# Minibinder design against a bacterial DUF2321 domain-containing protein

Target sequence: MNFDEESVPYHDVALVCLNGHVINDSVRNMPQFNKKFCDRCGEPTIQECPECKESIQGHYWTPGVFGVGKVPAPSFCQHCGKPFPWTKRRLAAAKEVAEQLNDISPAEKQQLKQTIDDLAHEGPRTEPAKLRFKTIMRKVGKESYDVMKGVVTDLVSETVKKSIFGG

Starting binder: QPNYRMVELIEYYYKENTVDQLVDQVANMFKGFSAKKLKKGMDEFFEYLRENAETSEEKKGYKKFSKKVEKKLTKKLKKRAKKAKKQ

Co-folded model of the target and the binder:
Amino acid sequence: MNFDEESVPYHDVALVCLNGHVINDSVRNMPQFNKKFCDRCGEPTIQECPECKESIQGHYWTPGVFGVGKVPAPSFCQHCGKPFPWTKRRLAAAKEVAEQLNDISPAEKQQLKQTIDDLAHEGPRTEPAKLRFKTIMRKVGKESYDVMKGVVTDLVSETVKKSIFGG
Amino acid sequence: QPNYRMVELIEYYYKENTVDQLVDQVANMFKGFSAKKLKKGMDEFFEYLRENAETSEEKKGYKKFSKKVEKKLTKKLKKRAKKAKKQ
Repeated sequence: MNFDEESVPYHDVALVCLNGHVINDSVRNMPQFNKKFCDRCGEPTIQECPECKESIQGHYWTPGVFGVGKVPAPSFCQHCGKPFPWTKRRLAAAKEVAEQLNDISPAEKQQLKQTIDDLAHEGPRTEPAKLRFKTIMRKVGKESYDVMKGVVTDLVSETVKKSIFGG
Repeated sequence: QPNYRMVELIEYYYKENTVDQLVDQVANMFKGFSAKKLKKGMDEFFEYLRENAETSEEKKGYKKFSKKVEKKLTKKLKKRAKKAKKQ
């Protein structure tokens, strides 16, 4: 056995732009990659929840493991429960697309907006929301479907995304 | 699939030509790794970088840089292990 002190696992901090692009998921361990503005979209970056000021959860460092994959931006703050700015923006964009769809009724537009909320706030209402989403979206043309897919993809979990878009 | 954070870190210090800073940062970040495991991981990251180099000059540069990193990392980890046994 080596005589090195055993480290304990811990979460690093994430630096994320207001549109949800993760700039650096290791603010503490790799500060040389921190940037004030996103090089993809130009928006300012934050590392704390704007509401409660707690750090945004980043990469999980585990002793003996290098880890793989990028850490996605969280949708909601785990300390205060409020949506992050990119979640608010993504919800608003998806609802704007829903309002602009031509081949569904005003009632279906309102139903679709609620359905988008239920897909983004995963819980008991998410399963019926998957069915409702697919039913309404069968009525629109391919271009409208692809636009909706584009705005919803980053709003929902990978499991929900596969269920409503097929992968 | 390699840890992209480590690939980016190595690329950063390669462009800066700062072997000592890379070695110090890696040793500090991975205090819980055995010397053997850390060196194996670094070898794999460097192999990935060489295989994905855009030019033959870059490939040769990573090979030279990796030899310097391995030598200094080995030396630093031996010093750390020796100090730990004295305590």

All structures and outcomes here are predictions, with no laboratory measurement of binding behind them.

## Helix 1 and the target's Met30 and Phe33

The first mutant carried Leu9Lys, in binder helix 1, where the leucine lay against the target's Met30 and Phe33. It was far inferior to the starting design by the score. The complex could not be modelled with confidence, so no new contacts could be assigned. A charged amine was probably a poor partner for these two nonpolar side chains.

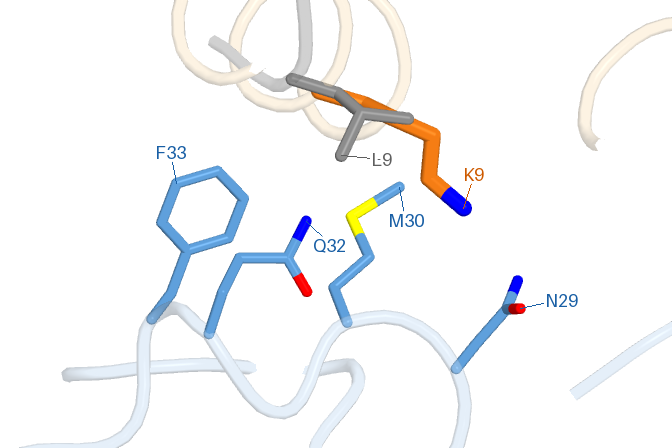
Leu9Lys beside target Asn29, Met30, Gln32 and Phe33, with the old side chain in gray, the new one in orange and target residues in blue, as in the other close-ups. These views use one predicted model apiece and draw its polar contacts as dashes; the text counts only contacts that most of the models share.

Leu9Phe replaced the same leucine, on target Met30 and Phe33, with an aromatic ring. This mutant underperformed the starting design in silico by a wide margin. Again no reliable binding mode emerged. Hydrophobicity alone was evidently not enough, and the larger, rigid ring may not have fitted the space.

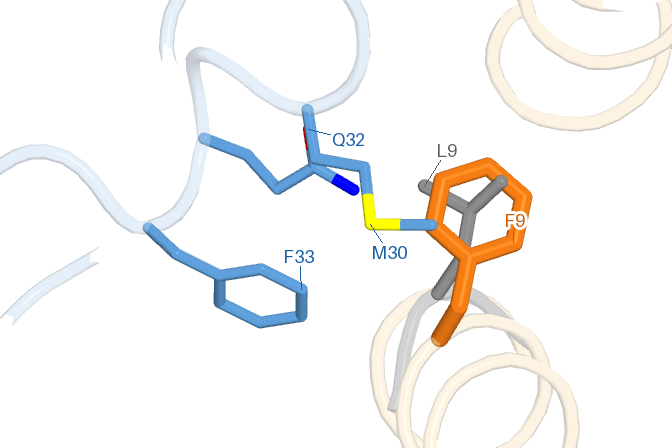
Leu9Phe near target Met30, Gln32 and Phe33.

Next door, Glu8His changed a glutamate that only grazed target Phe33. The mutant outperformed the starting design in silico and became the current lead. His8 rested against that ring, binder Asn3 gained contact with target Val68, and binder Arg5 gained a hydrogen bond to the target's Gly67 backbone. Binder Asn3 lost its bond to the target's Phe66 backbone, and binder Tyr4 left target Gly69. Removing a negative charge from beside an aromatic ring may have helped.

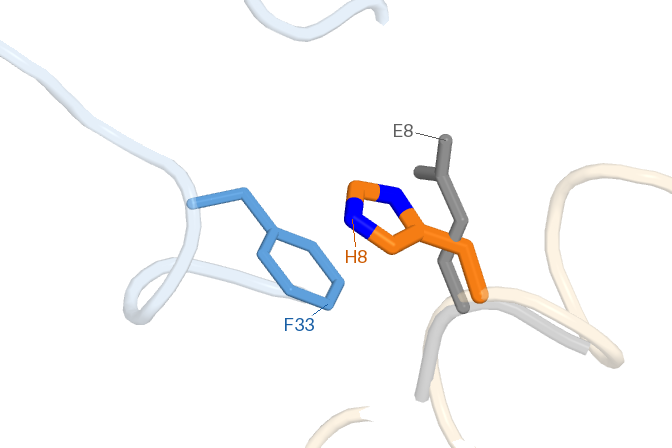
Glu8His next to target Phe33.

## The surface around the target's Trp61 and Phe66

Phe30Lys altered the binder loop after helix 2, where the phenylalanine touched target Trp61 and Phe66. By the score, it was far inferior to the current lead. Lys30 still reached target Phe66 but not Trp61, and the binder's new contacts with target Val68 and Gly67 disappeared. A slender, charged chain probably could not replace a ring spanning both aromatic residues.

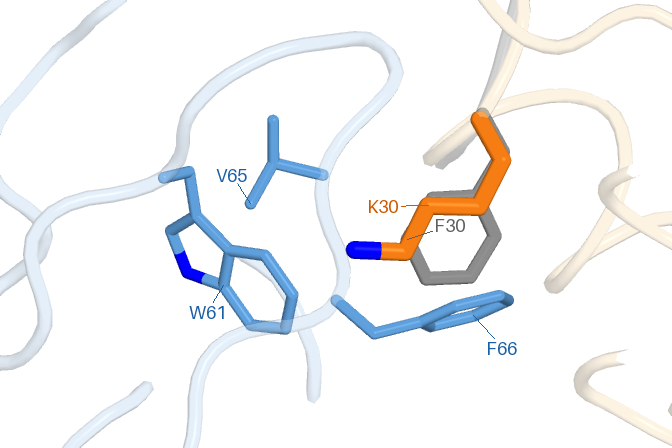
Phe30Lys with target Trp61, Val65 and Phe66.

Leu9Ile came together with Lys37His. The leucine sat on target Met30 and Phe33, while the lysine, in binder helix 3, hydrogen-bonded to the target's Gly64 backbone. The pair underperformed the current lead in silico. Ile9 kept both partners, but His37 only brushed target Gly64 and Phe66, and the hydrogen bonds from binder Tyr4 to target Asp25 and binder Tyr13 to target Gln32 were lost. Isoleucine's branching near the backbone or histidine's shorter reach could have been responsible.

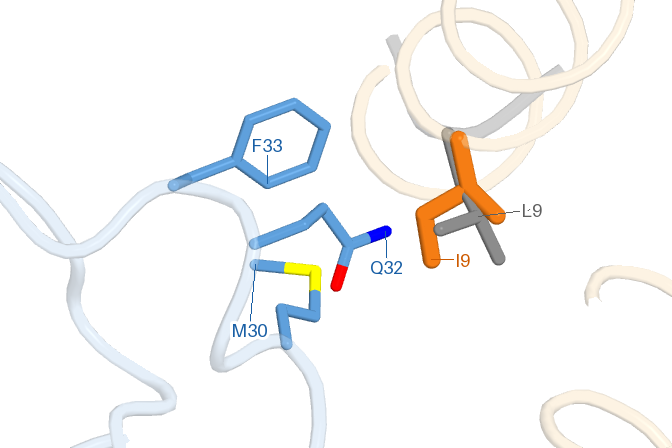
Leu9Ile with target Met30, Gln32 and Phe33.

Phe33Asn replaced a binder loop residue that lay along target Gly64, Val65 and Phe66. The result was far inferior by the score. Asn33 formed a hydrogen bond to the target's Gly64 backbone but gave up the ring's packing. That bond was probably poor compensation for uncovering a nonpolar stretch of the target's loop.

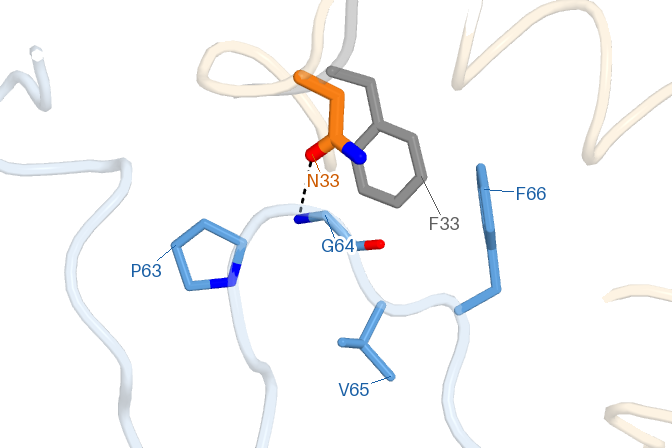
Phe33Asn along target Pro63, Gly64, Val65 and Phe66.

The next mutant combined Met6Leu and Leu38Val. In binder helix 1, Met6 had skimmed target Met30 and Phe66; in helix 3, Leu38 had leaned on Phe66. It heavily underperformed the current lead in silico. Leu6 met both target residues more fully, whereas Val38 made no lasting contact. Binder Lys37 gained a salt bridge to target Glu6, but binder residues 3 to 5 lost contacts, including Tyr4's bond to target Asp25. Valine may have been too short, though neither edit was tested alone.

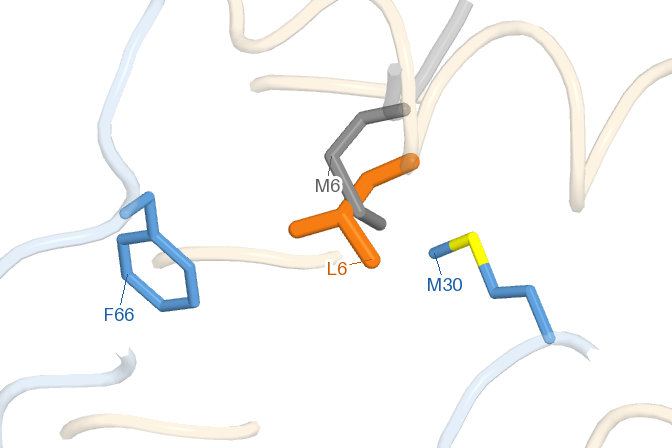
Met6Leu near target Met30 and Phe66.

Asn3Tyr was paired with Phe30Ala. Asn3, in the binder's N-terminal loop, bonded to the target's Gly67 backbone and touched Val68, while binder Phe30 spanned target Trp61 and Phe66. This mutant was inferior to the current lead by the score. Tyr3 lost the bond and scarcely reached target Val68, and Ala30 had no stable target contact. Both edits removed interactions, so either could have contributed.

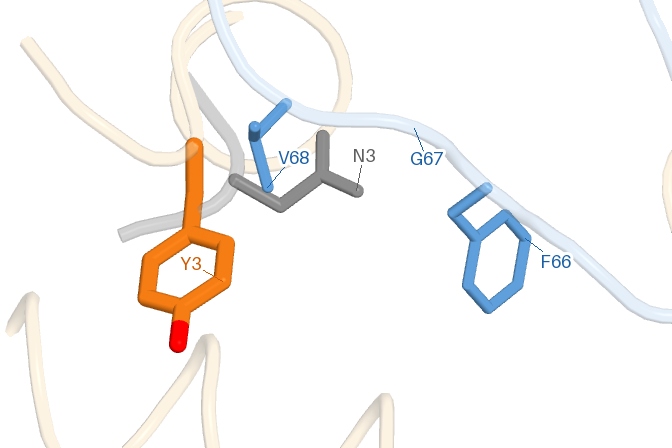
Asn3Tyr beside target Phe66, Gly67 and Val68.

Leu9Asn and Leu38Gln put amides in place of two binder leucines, the first on target Met30 and Phe33 and the second on target Phe66. In silico, the mutant greatly underperformed the current lead. Asn9 kept target Met30 and hydrogen-bonded to Gln32 but lost Phe33, while Gln38 found no consistent partner. Binder Asn3 and Tyr4 also lost hydrogen bonds. Polar groups likely suited these nonpolar surfaces poorly, although the two effects could not be separated.

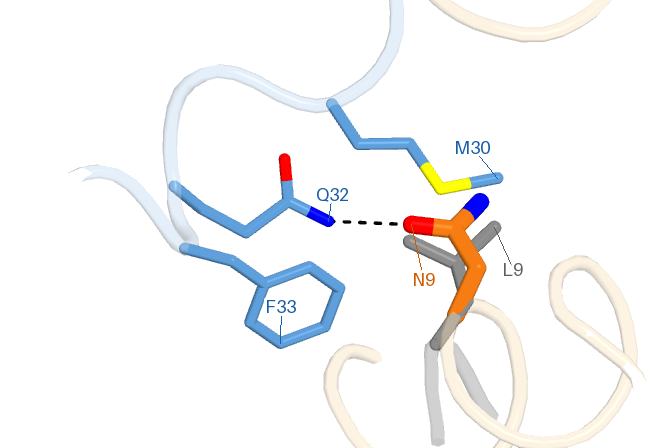
Leu9Asn among target Met30, Gln32 and Phe33.

## Along the target's loop from Pro63 to Gly67

Met6Ile and Gly32Thr changed two lightly engaged binder residues: Met6 grazed target Met30 and Phe66, and Gly32, in a loop, grazed target Ser7. The mutant was about level with the current lead by the score and was not kept. Ile6 only brushed target Met30, Thr32 settled against target Pro63, and contacts at the binder's N-terminus were reshuffled. The gains and losses may have cancelled.

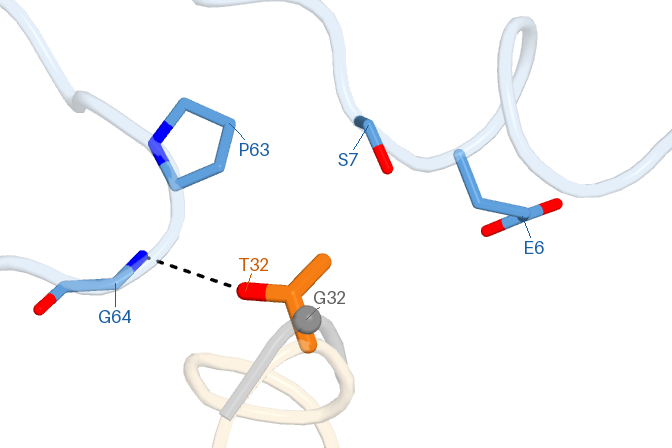
Gly32Thr with target Glu6, Ser7, Pro63 and Gly64.

Met6Leu returned, this time with Lys37Leu. The methionine had lightly touched target Met30 and Phe66, and the lysine had bonded to the target's Gly64 backbone. The combination underperformed the current lead in silico. Leu6 lay against target Phe66, and Leu37 touched target Gly64 without a hydrogen bond. Losing lysine's long, polar side chain may have mattered, as with His37, but Leu6 had also appeared in an earlier inferior mutant.

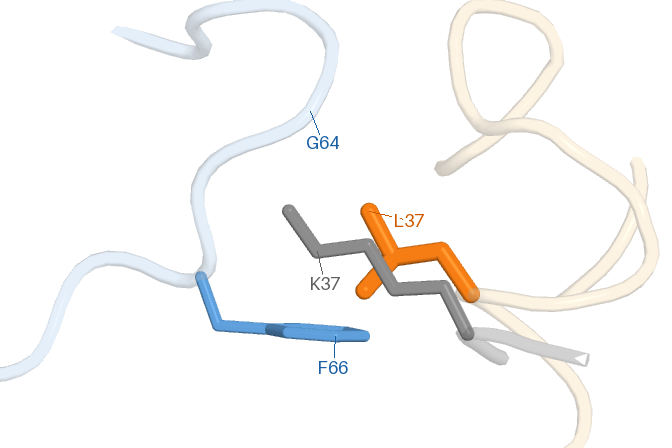
Lys37Leu near target Gly64 and Phe66.

Phe33Lys and Phe45Trp replaced two binder rings, one along target Gly64 to Phe66 and the other reaching Phe66 from helix 3. By the score, this mutant was inferior to the current lead. Lys33 contacted target Glu6 instead of its former partners, Trp45 stayed on target Phe66, and binder Phe30 lost target Trp61. Losing the ring at position 33 was a plausible cause, given the asparagine result, though tryptophan's bulk may have contributed.

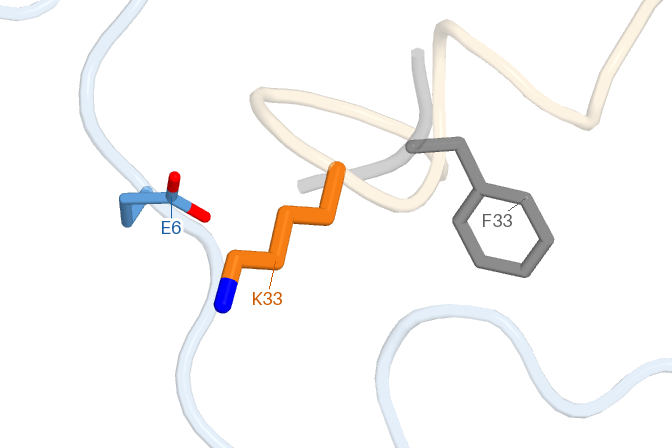
Phe33Lys near target Glu6, with the old binder superimposed on the new pose.

## Helix 2 and the binder's N-terminal end

Asp24Asn neutralized a residue in binder helix 2 that had no persistent target contact. It performed much like the current lead in silico and was not carried forward. Asn24 also stayed clear of the target, which probably explained why the charge mattered so little.

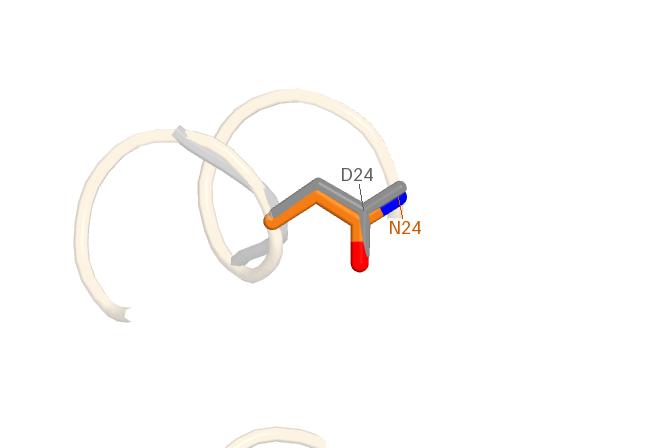
Asp24Asn, with no target residue near enough to be drawn.

His8Glu, restoring the starting residue, was combined with Met29Lys. Binder His8 rested on target Phe33, and Met29, in binder helix 2, nestled against target Asn29, Met30 and Trp61. The mutant was far inferior to the current lead by the score. Glu8 still touched target Phe33, but Lys29 left all its former partners and made only a main-chain hydrogen bond with target Phe3. Glutamate had already fared worse than histidine at position 8, and placing a charge at the largely nonpolar site of residue 29 probably added to the cost.

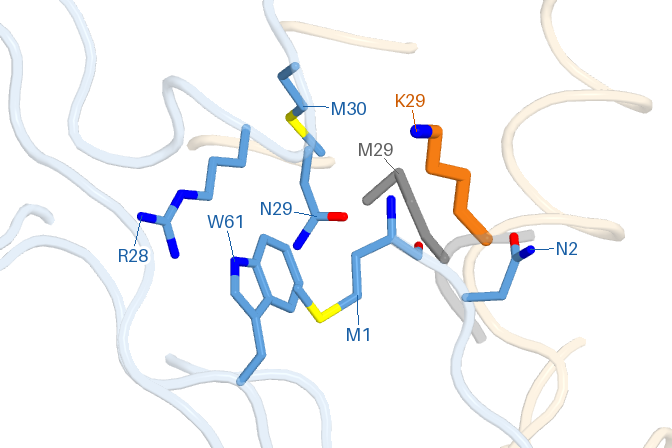
Met29Lys with target Met1, Asn2, Arg28, Asn29, Met30 and Trp61.

Asn3Asp and His8Lys introduced opposite charges into the binder. Asn3 had bonded to the target's Gly67 backbone and touched Val68, and His8 had lain on target Phe33. This mutant outperformed the current lead in silico and took its place. Asp3 kept the bond and sat against target Gly67, while Lys8 maintained contact with target Phe33. Binder Tyr4 regained target Gly69 and binder Met6 engaged target Phe66, although binder Leu38 left Phe66 and binder Arg5 lost its bond to target Gly67. Aspartate may have stabilized the start of helix 1, and lysine may have suited the aromatic ring, but neither edit was isolated.

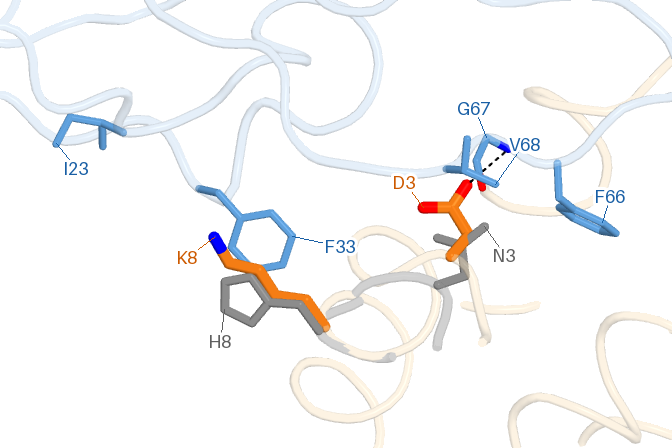
Asn3Asp and His8Lys with target Ile23, Phe33, Phe66, Gly67 and Val68.

Asn28Glu added a charge to binder helix 2, at a residue with no regular target partner. The score was essentially unchanged from the current lead, and the edit was dropped. Glu28 likewise made no lasting contact. Binder Lys31 lost touch with target Glu6, apparently at little cost.

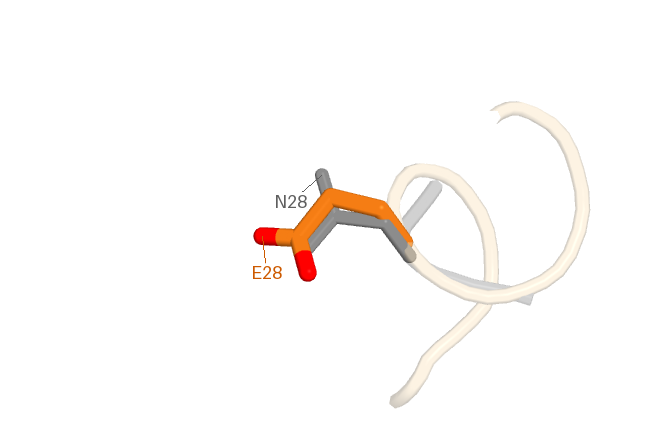
Asn28Glu, with no target residue within drawing range.

## The interface as a whole

The best design was the Asn3Asp, His8Lys mutant, which differed from the start by Asn3Asp and Glu8Lys. It was far superior to the start by the score, and its interface was predicted with confidence.

Final binder: QPDYRMVKLIEYYYKENTVDQLVDQVANMFKGFSAKKLKKGMDEFFEYLRENAETSEEKKGYKKFSKKVEKKLTKKLKKRAKKAKKQ

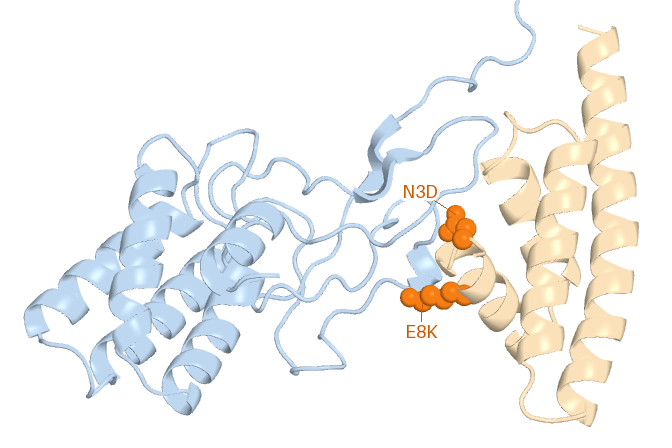
The final complex, with the target in pale blue, the binder in pale orange and the side chains that differ from the start as orange spheres.

The predictions favored nonpolar cover for two target surfaces. On target Met30 and Phe33, they preferred leucine at binder position 9 to either lysine or phenylalanine. Around target Trp61 and the loop through Phe66, they favored phenylalanine at binder positions 30 and 33 and, less certainly, methionine at 29.

Polar contacts surrounded this core. Binder Arg5 formed a salt bridge with target Asp25 and a hydrogen bond with His59, binder Tyr4 bonded to target Asp25, and binder Tyr13 and Gln25 bonded to target Gln32. These residues were never edited, so their importance was inferred from the structures alone.

At the edges, the predictions favored histidine or lysine over glutamate at binder position 8, and a small hydrogen-bonding residue at position 3, with Asp3 and Lys8 the best pairing tried. The edits at binder positions 24 and 28 made little difference. Lys37 and Leu38 appeared worth keeping, although they were only changed alongside other residues. Above all, the predictions argued against trading the core's nonpolar side chains for polar or charged ones, even when the replacement gained a hydrogen bond.